# Editing a nanobody against a transcriptional repressor

The target, a transcriptional repressor: MTIDELLKQHNLRLTKPRQQVFDVLRQSAVPLTISDIAKKCKNVDRASVYRTLVTFDQLHIVSAVAIGWKSYYELAEPFIPHHHHLYCIHCQNAEPIQTPELEQLVGYLSRKHQFAVVKHHFELEGICKNCQQTKQYKK

The starting nanobody, numbered sequentially rather than by an antibody scheme: QVQLQESGGGLVQPGGSLRLSCAASGSIFEYLYMGWYRQAPGKQRELVAAISDLGRTKYADSVKGRFTISRDNAKNTVYLQMNSLKPEDTAVYYCTAADQIDEGFYWGQGTQVTVSS

The predicted pose of the binder on its target:
């Protein structure tokens, strides 16, 4: 299903801000803040980016995660494969990871407890390899 | 640019309750990631609770189950309901806002909460 088809199902149009925000997120390898997205858009201010992201979040087109006091956005499934993040508390880099063992555990718990899992959240906060090599994080 | 005004502090006995309020102005409230910090005498400021612009909450371990943060976007106000208060909750409580649009971080002037017999 394309973004245009999904929006039409909700009586929404693929406006210029919506197209640009989607394209910026599709081209990014990492989650982005509103400021990051707005810098890559043409003639779309930060408020328009925010309103677009709220709409996309409501429609499950994007996922938002809060790191510190900033919200970061990326495309949700099916527009991007399912994944989780390693967040470095030192450099604030969010590295995507695939976690098949976690997904197996979620499946097991769902069956064991007869609980239909709709959504799960998993992020690791720690010190990335590069930051572990700096003097600030030694010991 | 964001202006924050706390209210609801005061003196309360151990086991009592207070509700703090923080009214925000100078920005569109829906853009604000709101929070409460506290600072006890001789200690560093610590995060108490936060509520994102999308309504997701987090709490310090020391207050989980006793405090509840909430927001009312129609009134441009965030609340901290504090139940089962202990003397160690005595502090100045600061409202904070992180504006997701201008990326600024803002502090209120604080309101005193004192839990004492």
């Amino acid at each position: 299903m394309t973004i245009d088809e999904l929006l039409k199902q909700h009586n929404l149009r693929l406006t210029k801000p919506r197209q640009q925000v989607f394209d910026v997120l599709r081209q990014s390898a990492v989650p982005l803040t509103i400021s990051d997205i707005a810098k890559k858009c043409k003639n779309v201010d930060r408020a328009s980016v925010y309103r677009t992201l709220v709409t996309f979040d409501q429609l499950h087109i994007v996922s938002a995660v809060a790191i510190g006091w900033k919200s970061y956005y990326e495309l949700a499934e099916p527009f991007i494969p399912h994944h989780h993040h390693l967040y470095c508390i030192h450099c604030q880099n969010a590295e995507p990871i695939q976690t098949p063992e976690l997904e197996q555990l979620v499946g097991y718990l769902s069956r064991k407890h007869q609980f239909a899992v709709v959504k799960h959240h998993f992020e690791l906060e720690g010190i990335c390899k590069n930051c572990q090599q700096t003097k600030q994080y030694k010991k | 640019q964001v202006q924050l005004q706390e209210s609801g502090g005061g003196l309360v006995q151990p086991g009592g309750s207070l509700r703090l309020s923080c009214a925000a102005s100078g920005s569109i409230f829906e853009y604000l990631y709101m929070g409460w910090y506290r600072q006890a005498p001789g200690k560093q400021r610590e995060l108490v609770a936060a509520i994102s612009d999308l309504g997701r909450t987090k709490y310090a371990d020391s207050v989980k189950g006793r405090f509840t943060i909430s927001r009312d976007n129609a009134k441009n106000t965030v609340y901290l309901q504090m139940n089962s208060l202990k003397p160690e909750d005595t502090a100045v409580y600061y409202c904070t806002a992180a504006d997701q649009i201008d990326e600024g971080f803002y502090w209120g002037q604080g309101t005193q909460v004192t839990v004492s017999s």

All structures and binding effects here are computed, and only experiments could confirm them.

## D53Y+Q100L

For binding to the target, D53Y+Q100L is predicted to be very harmful. In the starting design, our template, the binder's Asp53 in CDR2 hydrogen-bonds to target Tyr50 and Ser71, while its Gln100 in CDR3 bonds to the backbone of target Trp69 and Ser71. The variant cannot be placed reliably, so its contacts are unknown. Leucine cannot make glutamine's side-chain bonds and tyrosine is much bulkier than aspartate, so either could contribute.

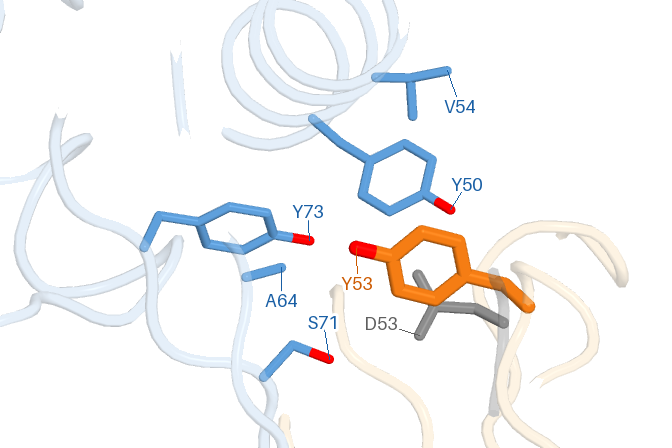
D53Y laid onto the template's pose near target Tyr50, Ser71 and Tyr73, with the old side chain gray, the new one orange and target residues blue. These views use one predicted model apiece and draw its polar contacts as dashes; a bond that most other predictions lack is treated as absent in the text.

## D53N

The D53N variant seems, in the model, to bind about as strongly as the template. Asparagine keeps aspartate's shape without its charge, retaining the hydrogen bond to target Ser71 but losing the contacts with Tyr50. Elsewhere, binder Glu103 gains a salt bridge with target Lys70, which may compensate. The template keeps Asp53.

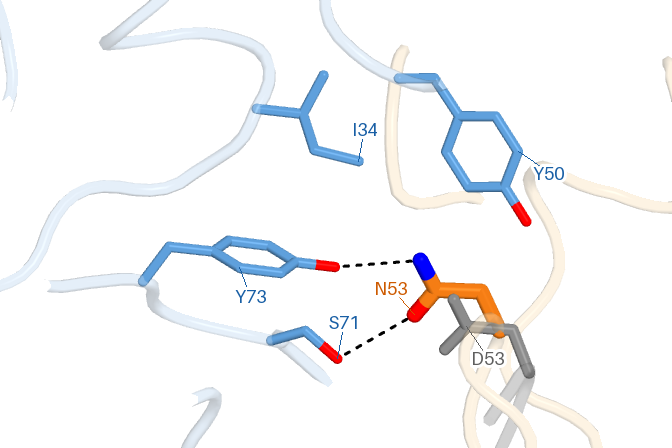
D53N beside target Tyr50, Ser71 and Tyr73.

## R56K+I101V+E103D

The predicted outcome of R56K+I101V+E103D for engagement of the target is an improvement. In the binder's CDR2, Lys56 keeps arginine's hydrogen bond to the backbone of target Ala64, without its close approach to the like-charged target Lys119. In CDR3, Val101 gives up target Ile34 but still rests against Arg46 and Tyr50 and keeps the backbone hydrogen bond to Arg46.

Binder Glu103 only grazes the target, whereas the shorter Asp103 forms a salt bridge with Arg46. Better charge matching is a plausible explanation, though no single edit can take the credit. All three enter the template.

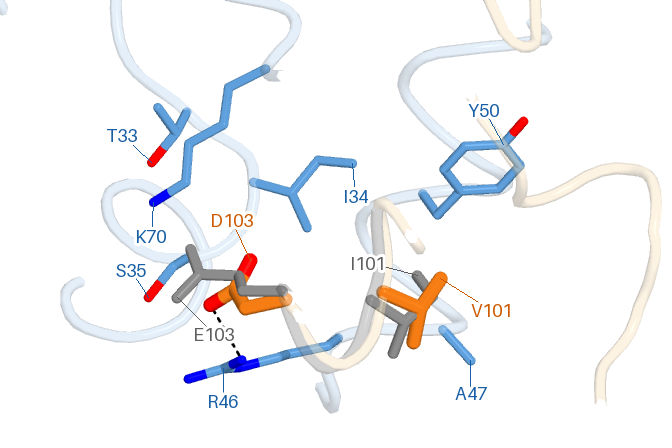
I101V and E103D among target Ile34, Arg46, Tyr50 and Lys70.

## D53L

Should D53L be adopted, the target is expected to be held far more weakly. The template's Asp53 lies against target Tyr50 and hydrogen-bonds to it. Leucine's side chain cannot make that bond, which suggests that polarity matters here, but the variant yields no dependable complex in which to check. The edit is dropped.

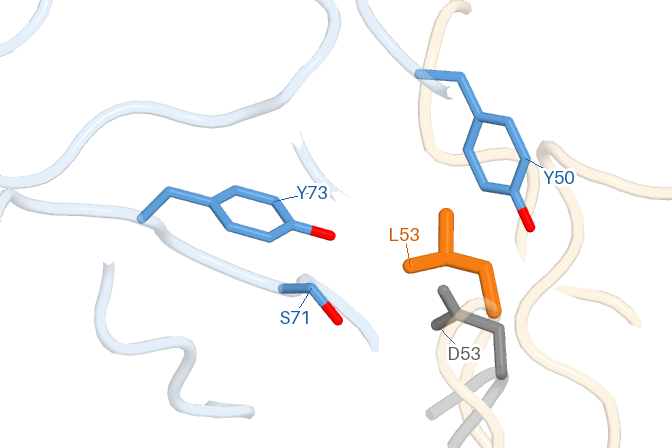
D53L with target Tyr50, Ser71 and Tyr73.

## Y33F+D53P

The Y33F+D53P variant's modelled binding underperforms the template's. In the binder's CDR1, Phe33 preserves tyrosine's packing against target Ala66 and Trp69 and adds Lys70. Binder Pro53, however, only skims target Tyr50 and Ser71, and binder Lys56 loses its bond to the target's Ala64 backbone. The losses cluster in CDR2, so proline is the likelier cause, though it is not tested alone. Neither edit is kept.

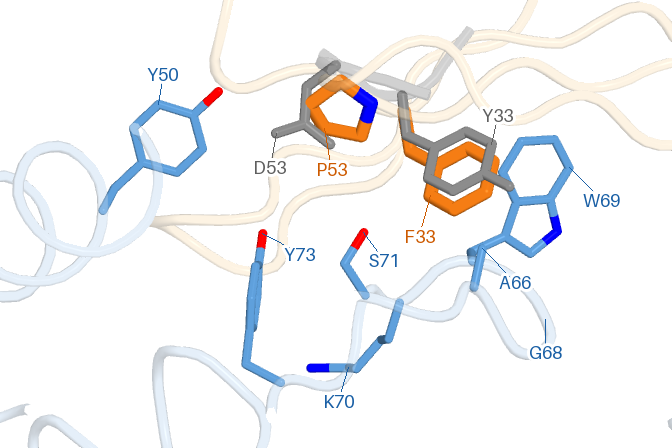
Y33F and D53P near target Tyr50, Ala66, Trp69, Lys70 and Ser71.

## D53Y

Once D53Y is made, the computed interaction with the target is undermined. Binder Tyr53 still lies against target Tyr50, reaches Val54, and trades the hydrogen bond to Tyr50 for one to Tyr73. Binder Tyr31 also picks up target Ala47. These contacts do not readily explain the loss: touching more of the target need not improve a design. Asp53 stays.

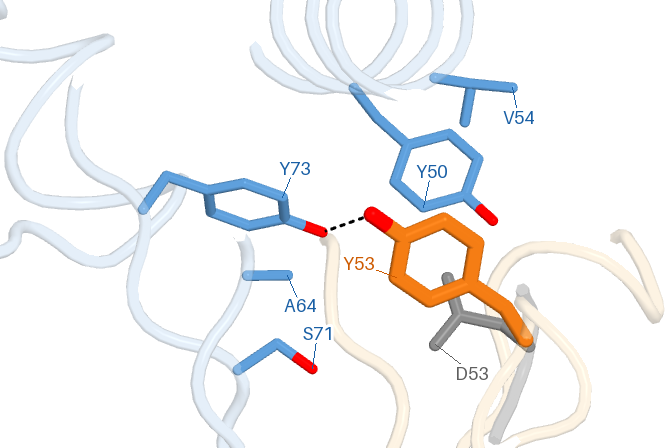
D53Y among target Tyr50, Val54 and Tyr73.

## G35D+K56R

For binding to the target, G35D+K56R is computed to be severely harmful. The binder's Gly35, in CDR1, sits at the fringe of target Trp69, and its Lys56 bonds to the backbone of target Ala64. No trustworthy arrangement emerges for the variant. Aspartate may force a charge against the tryptophan ring, while arginine may bring back the repulsion with target Lys119. The template is unchanged.

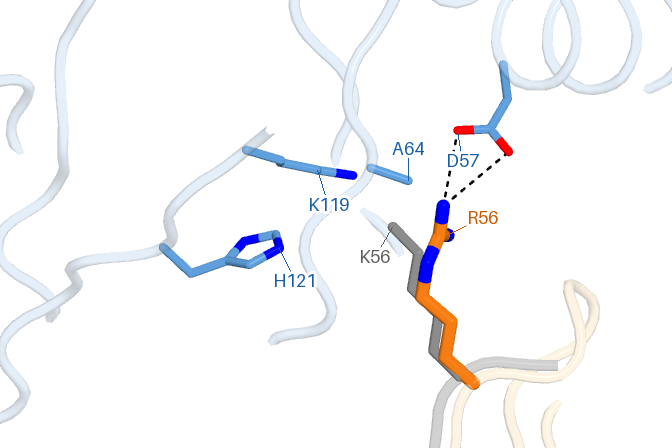
K56R near target Asp57, Ala64, Lys119 and His121.

## Y33T+F105G

It appears from the prediction that the Y33T+F105G variant binds less strongly than the template. Both edits remove aromatic rings from around target Trp69. Binder Thr33 still meets Trp69 but no longer Ala66, and Gly105 in CDR3 makes no lasting contact. A new salt bridge from binder Asp103 to target Lys70 apparently cannot repay the lost packing, and both edits are set aside.

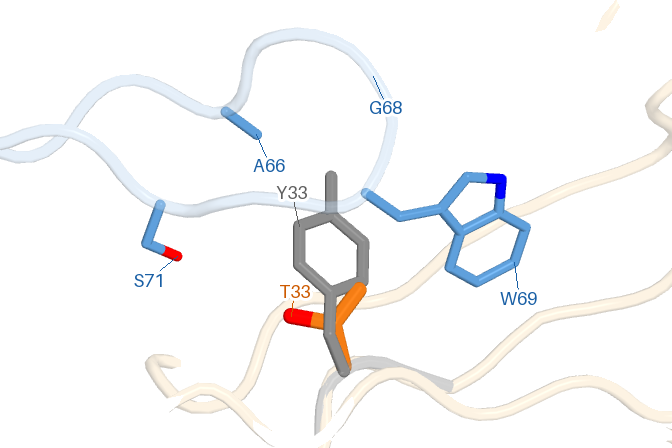
Y33T beside target Ala66, Gly68, Trp69 and Ser71.

## Y33M

The expected outcome of Y33M for engagement of the target is an improvement. Binder Met33 keeps the packing against target Ala66 and Trp69 and extends it to Lys70. A flexible, nonpolar chain may follow this surface more closely than tyrosine's rigid ring. Because the edit stands alone, the gain belongs to it, and Met33 joins the template.

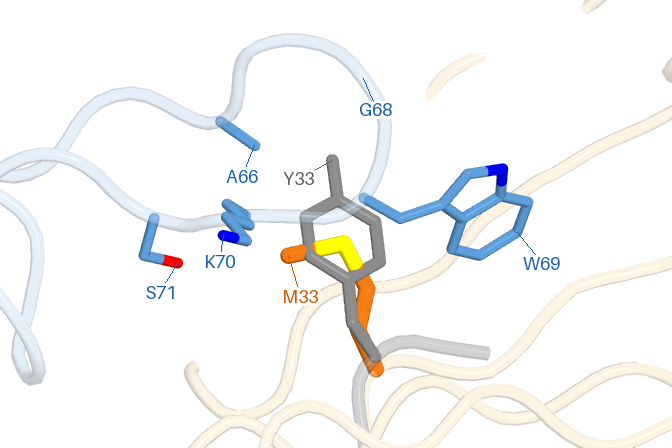
Y33M beside target Ala66, Trp69 and Lys70.

## V101D

Should V101D be adopted, the predicted hold on the target becomes much weaker. Binder Val101 nestles against target Arg46 and Tyr50, with a backbone hydrogen bond to Arg46. An acid near arginine might look attractive, yet the variant finds no convincing position on the target. The site probably calls for nonpolar packing, which aspartate supplies poorly. Valine remains.

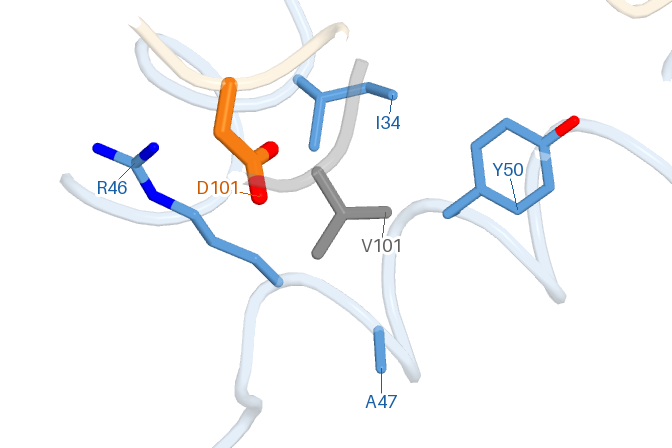
V101D laid onto the template's pose near target Ile34, Arg46 and Tyr50.

## Y31A+G35S+D103Y

The Y31A+G35S+D103Y variant's computed binding falls far short of the template's. The edits remove the binder's Tyr31 ring from target Tyr50, add a side chain beside target Trp69, and take away the charge that pairs with target Arg46. Any of these could matter, and the modelled complex is too uncertain to show new contacts. None is carried forward.

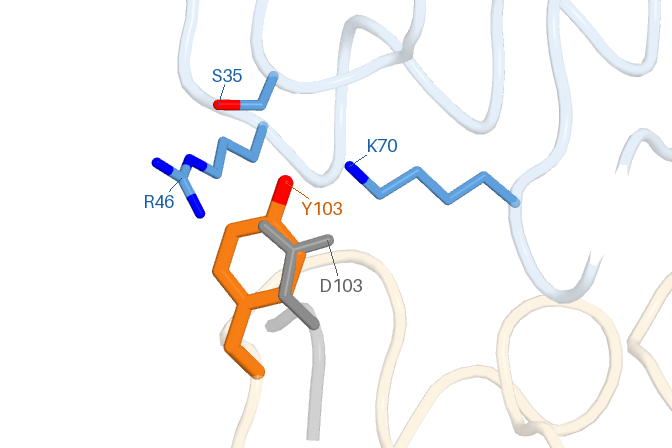
D103Y with target Ser35, Arg46 and Lys70.

## L54I+D103N

Once L54I+D103N is made, the modelled interaction is weakened. Binder position 54, in CDR2, only brushes the target as either leucine or isoleucine. The clearer change is that neutral Asn103 loses the salt bridge to target Arg46. That may explain the decline, which occurs despite a new bridge between binder Lys58 and target Glu125. The template stands.

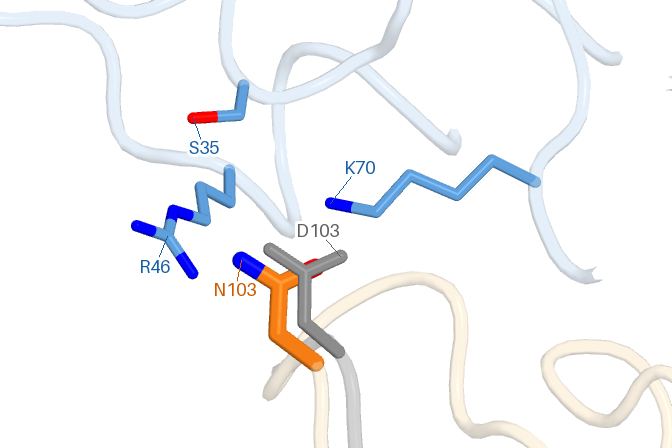
D103N with target Ser35, Arg46 and Lys70.

## L54F+D102N

For binding to the target, L54F+D102N is predicted to be beneficial. Where leucine hardly makes contact, binder Phe54 lies across the target's strand residues Ala64, Val65, Ala66 and Ser71. Binder residue 102, in CDR3, stays at the margin of target Arg46. Meanwhile, binder Gln100 gains packing against target Lys70, and binder Asp53 loses its contacts with target Tyr50.

The broad ring covering a largely nonpolar patch is the likelier source of the gain, although the edits are not separated. Both pass into the template.

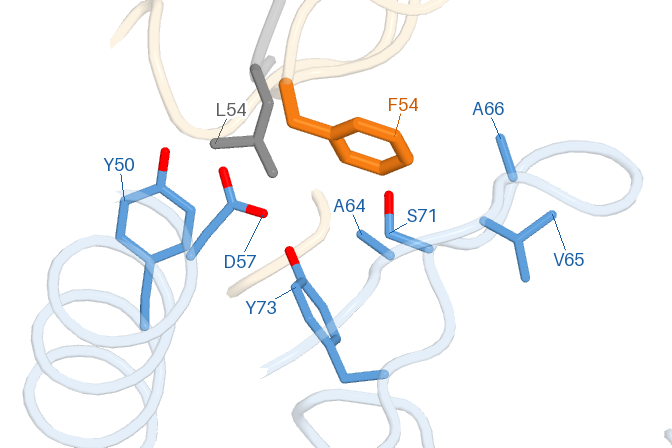
L54F near target Ala64, Val65, Ala66 and Ser71.

## M33I+V101E

The M33I+V101E variant seems, by computation, to bind far less strongly than the template. There, binder Met33 contacts target Trp69 and Lys70, and binder Val101 contacts target Arg46 and Tyr50; the variant's placement is unresolved. The result echoes V101D and suggests that an acid suits position 101 poorly, though branched isoleucine at 33 may add to the cost. Both edits are discarded.

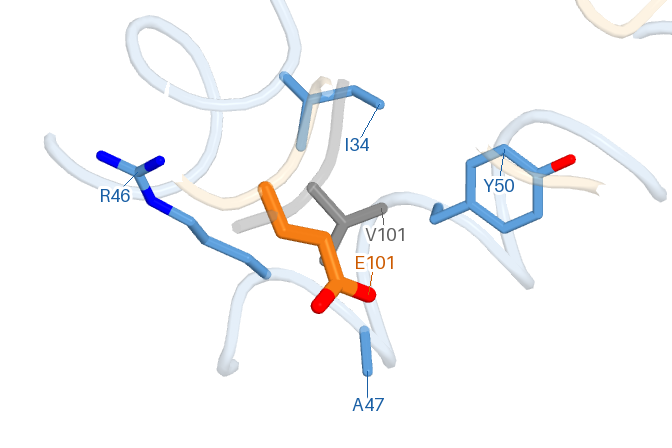
V101E laid onto the template's pose near target Ile34, Arg46 and Tyr50.

## G35L

The modelled outcome of G35L for engagement of the target is a large loss. Binder Leu35 presses against target Trp69, which glycine scarcely reaches. But the binder's framework residues Tyr37 and Leu47 both lose their packing with that tryptophan, and Tyr37 loses its hydrogen bond too. New contacts with target Ser35, Ala66 and Ser71 do not rescue the design. Glycine probably leaves the room Trp69 needs to settle against the framework, and it is retained.

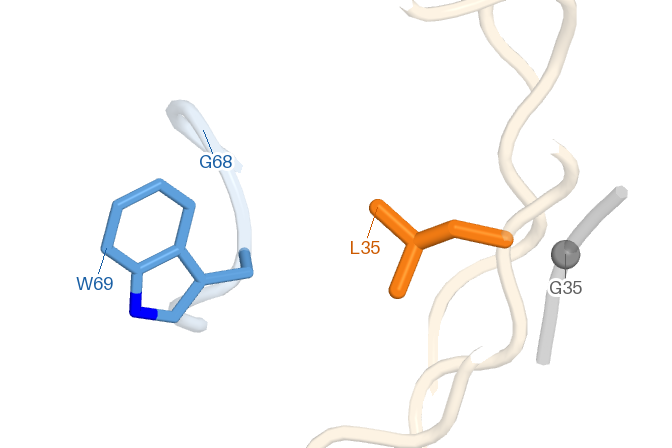
G35L beside target Gly68 and Trp69.

## T96E+V101I

Should T96E+V101I be adopted, the target is expected to be held much more loosely. Binder Ile101 recovers the starting design's contact with target Ile34, and binder Asp53 bonds to target Tyr50 again. In CDR3, Glu96 meets target Trp69, which threonine only grazes, while binder Leu47 and Ala50 lose touch with it. As with G35L, a larger side chain may unseat the tryptophan, though a cost from isoleucine cannot be excluded. Neither edit is kept.

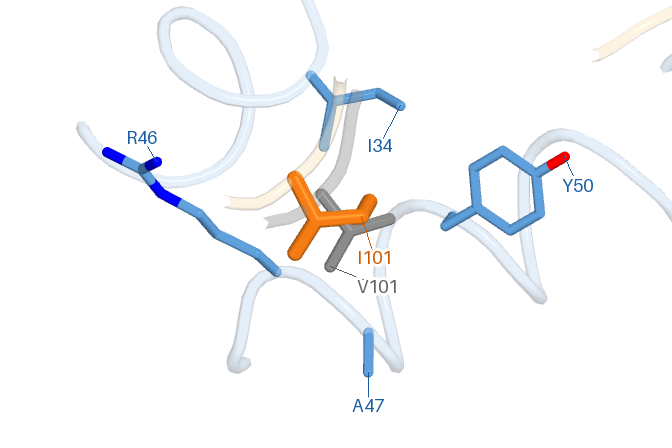
V101I among target Ile34, Arg46, Ala47 and Tyr50.

## K58Y+D103W

The K58Y+D103W variant's predicted binding underperforms the template's. Binder position 58, in CDR2, has no consistent target contact before or after. Binder Trp103 exchanges the salt bridge with target Arg46 for packing against Trp69 and Lys70. Elsewhere, binder Asp53 gains a hydrogen bond to target Tyr50, and binder Lys56 a salt bridge with target Glu123. Losing the Arg46 pairing may outweigh these gains, and the template stays as it is.

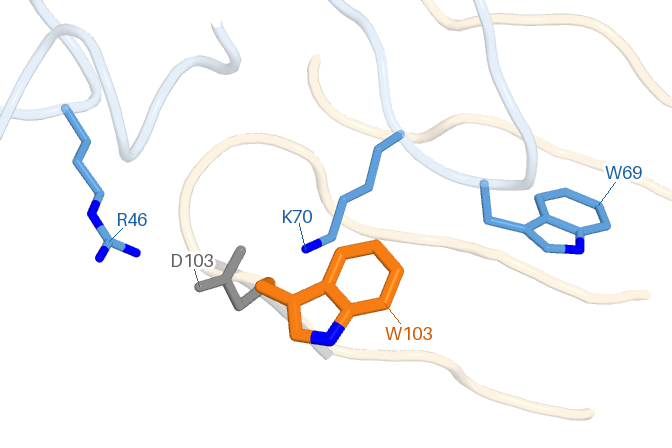
D103W with target Arg46, Trp69 and Lys70.

## The final design and what the target wants

The best design carries Y33M+L54F+R56K+I101V+D102N+E103D. It is predicted to bind far better than the starting nanobody, and its interface is modelled with confidence.

Its sequence: QVQLQESGGGLVQPGGSLRLSCAASGSIFEYLMMGWYRQAPGKQRELVAAISDFGKTKYADSVKGRFTISRDNAKNTVYLQMNSLKPEDTAVYYCTAADQVNDGFYWGQGTQVTVSS

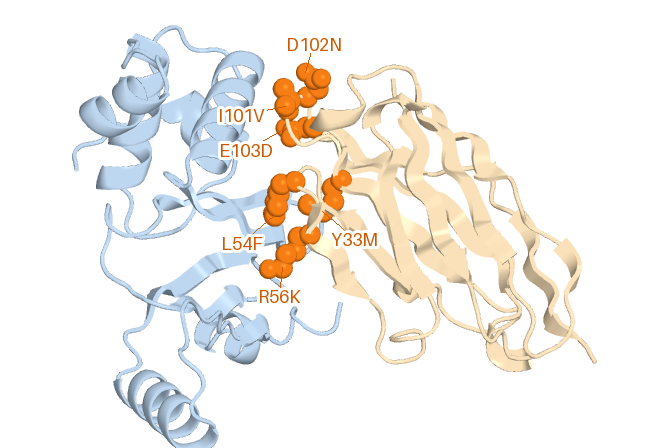
The whole final complex, with the target pale blue, the binder pale orange and side chains that differ from the start as orange spheres.

The predictions favor a roomy, largely nonpolar pocket for target Trp69. Binder Met33, Tyr37, Leu47, Ala50, Ala98 and Phe105 line it, while Tyr37 and Gln100 supply hydrogen bonds. Methionine is preferred to tyrosine at 33. Positions 35 and 96 appear best left small, since every design that enlarges either fares far worse.

Against the target's helical Arg46 and Tyr50, the predictions favor a compact nonpolar residue at binder position 101 and aspartate at 103 to pair with the arginine. Binder Tyr31 and the backbone of Glu30 also engage Tyr50. On the target's strands, the favored design lays an aromatic ring from position 54 across Ala64 to Ala66, with a small polar residue at 53 bonding to Ser71.

The changes to avoid, by these predictions, are crowding the tryptophan pocket or stripping its lining, placing an acid at binder position 101, giving up the charge at 103, and putting a bulky or nonpolar side chain at 53.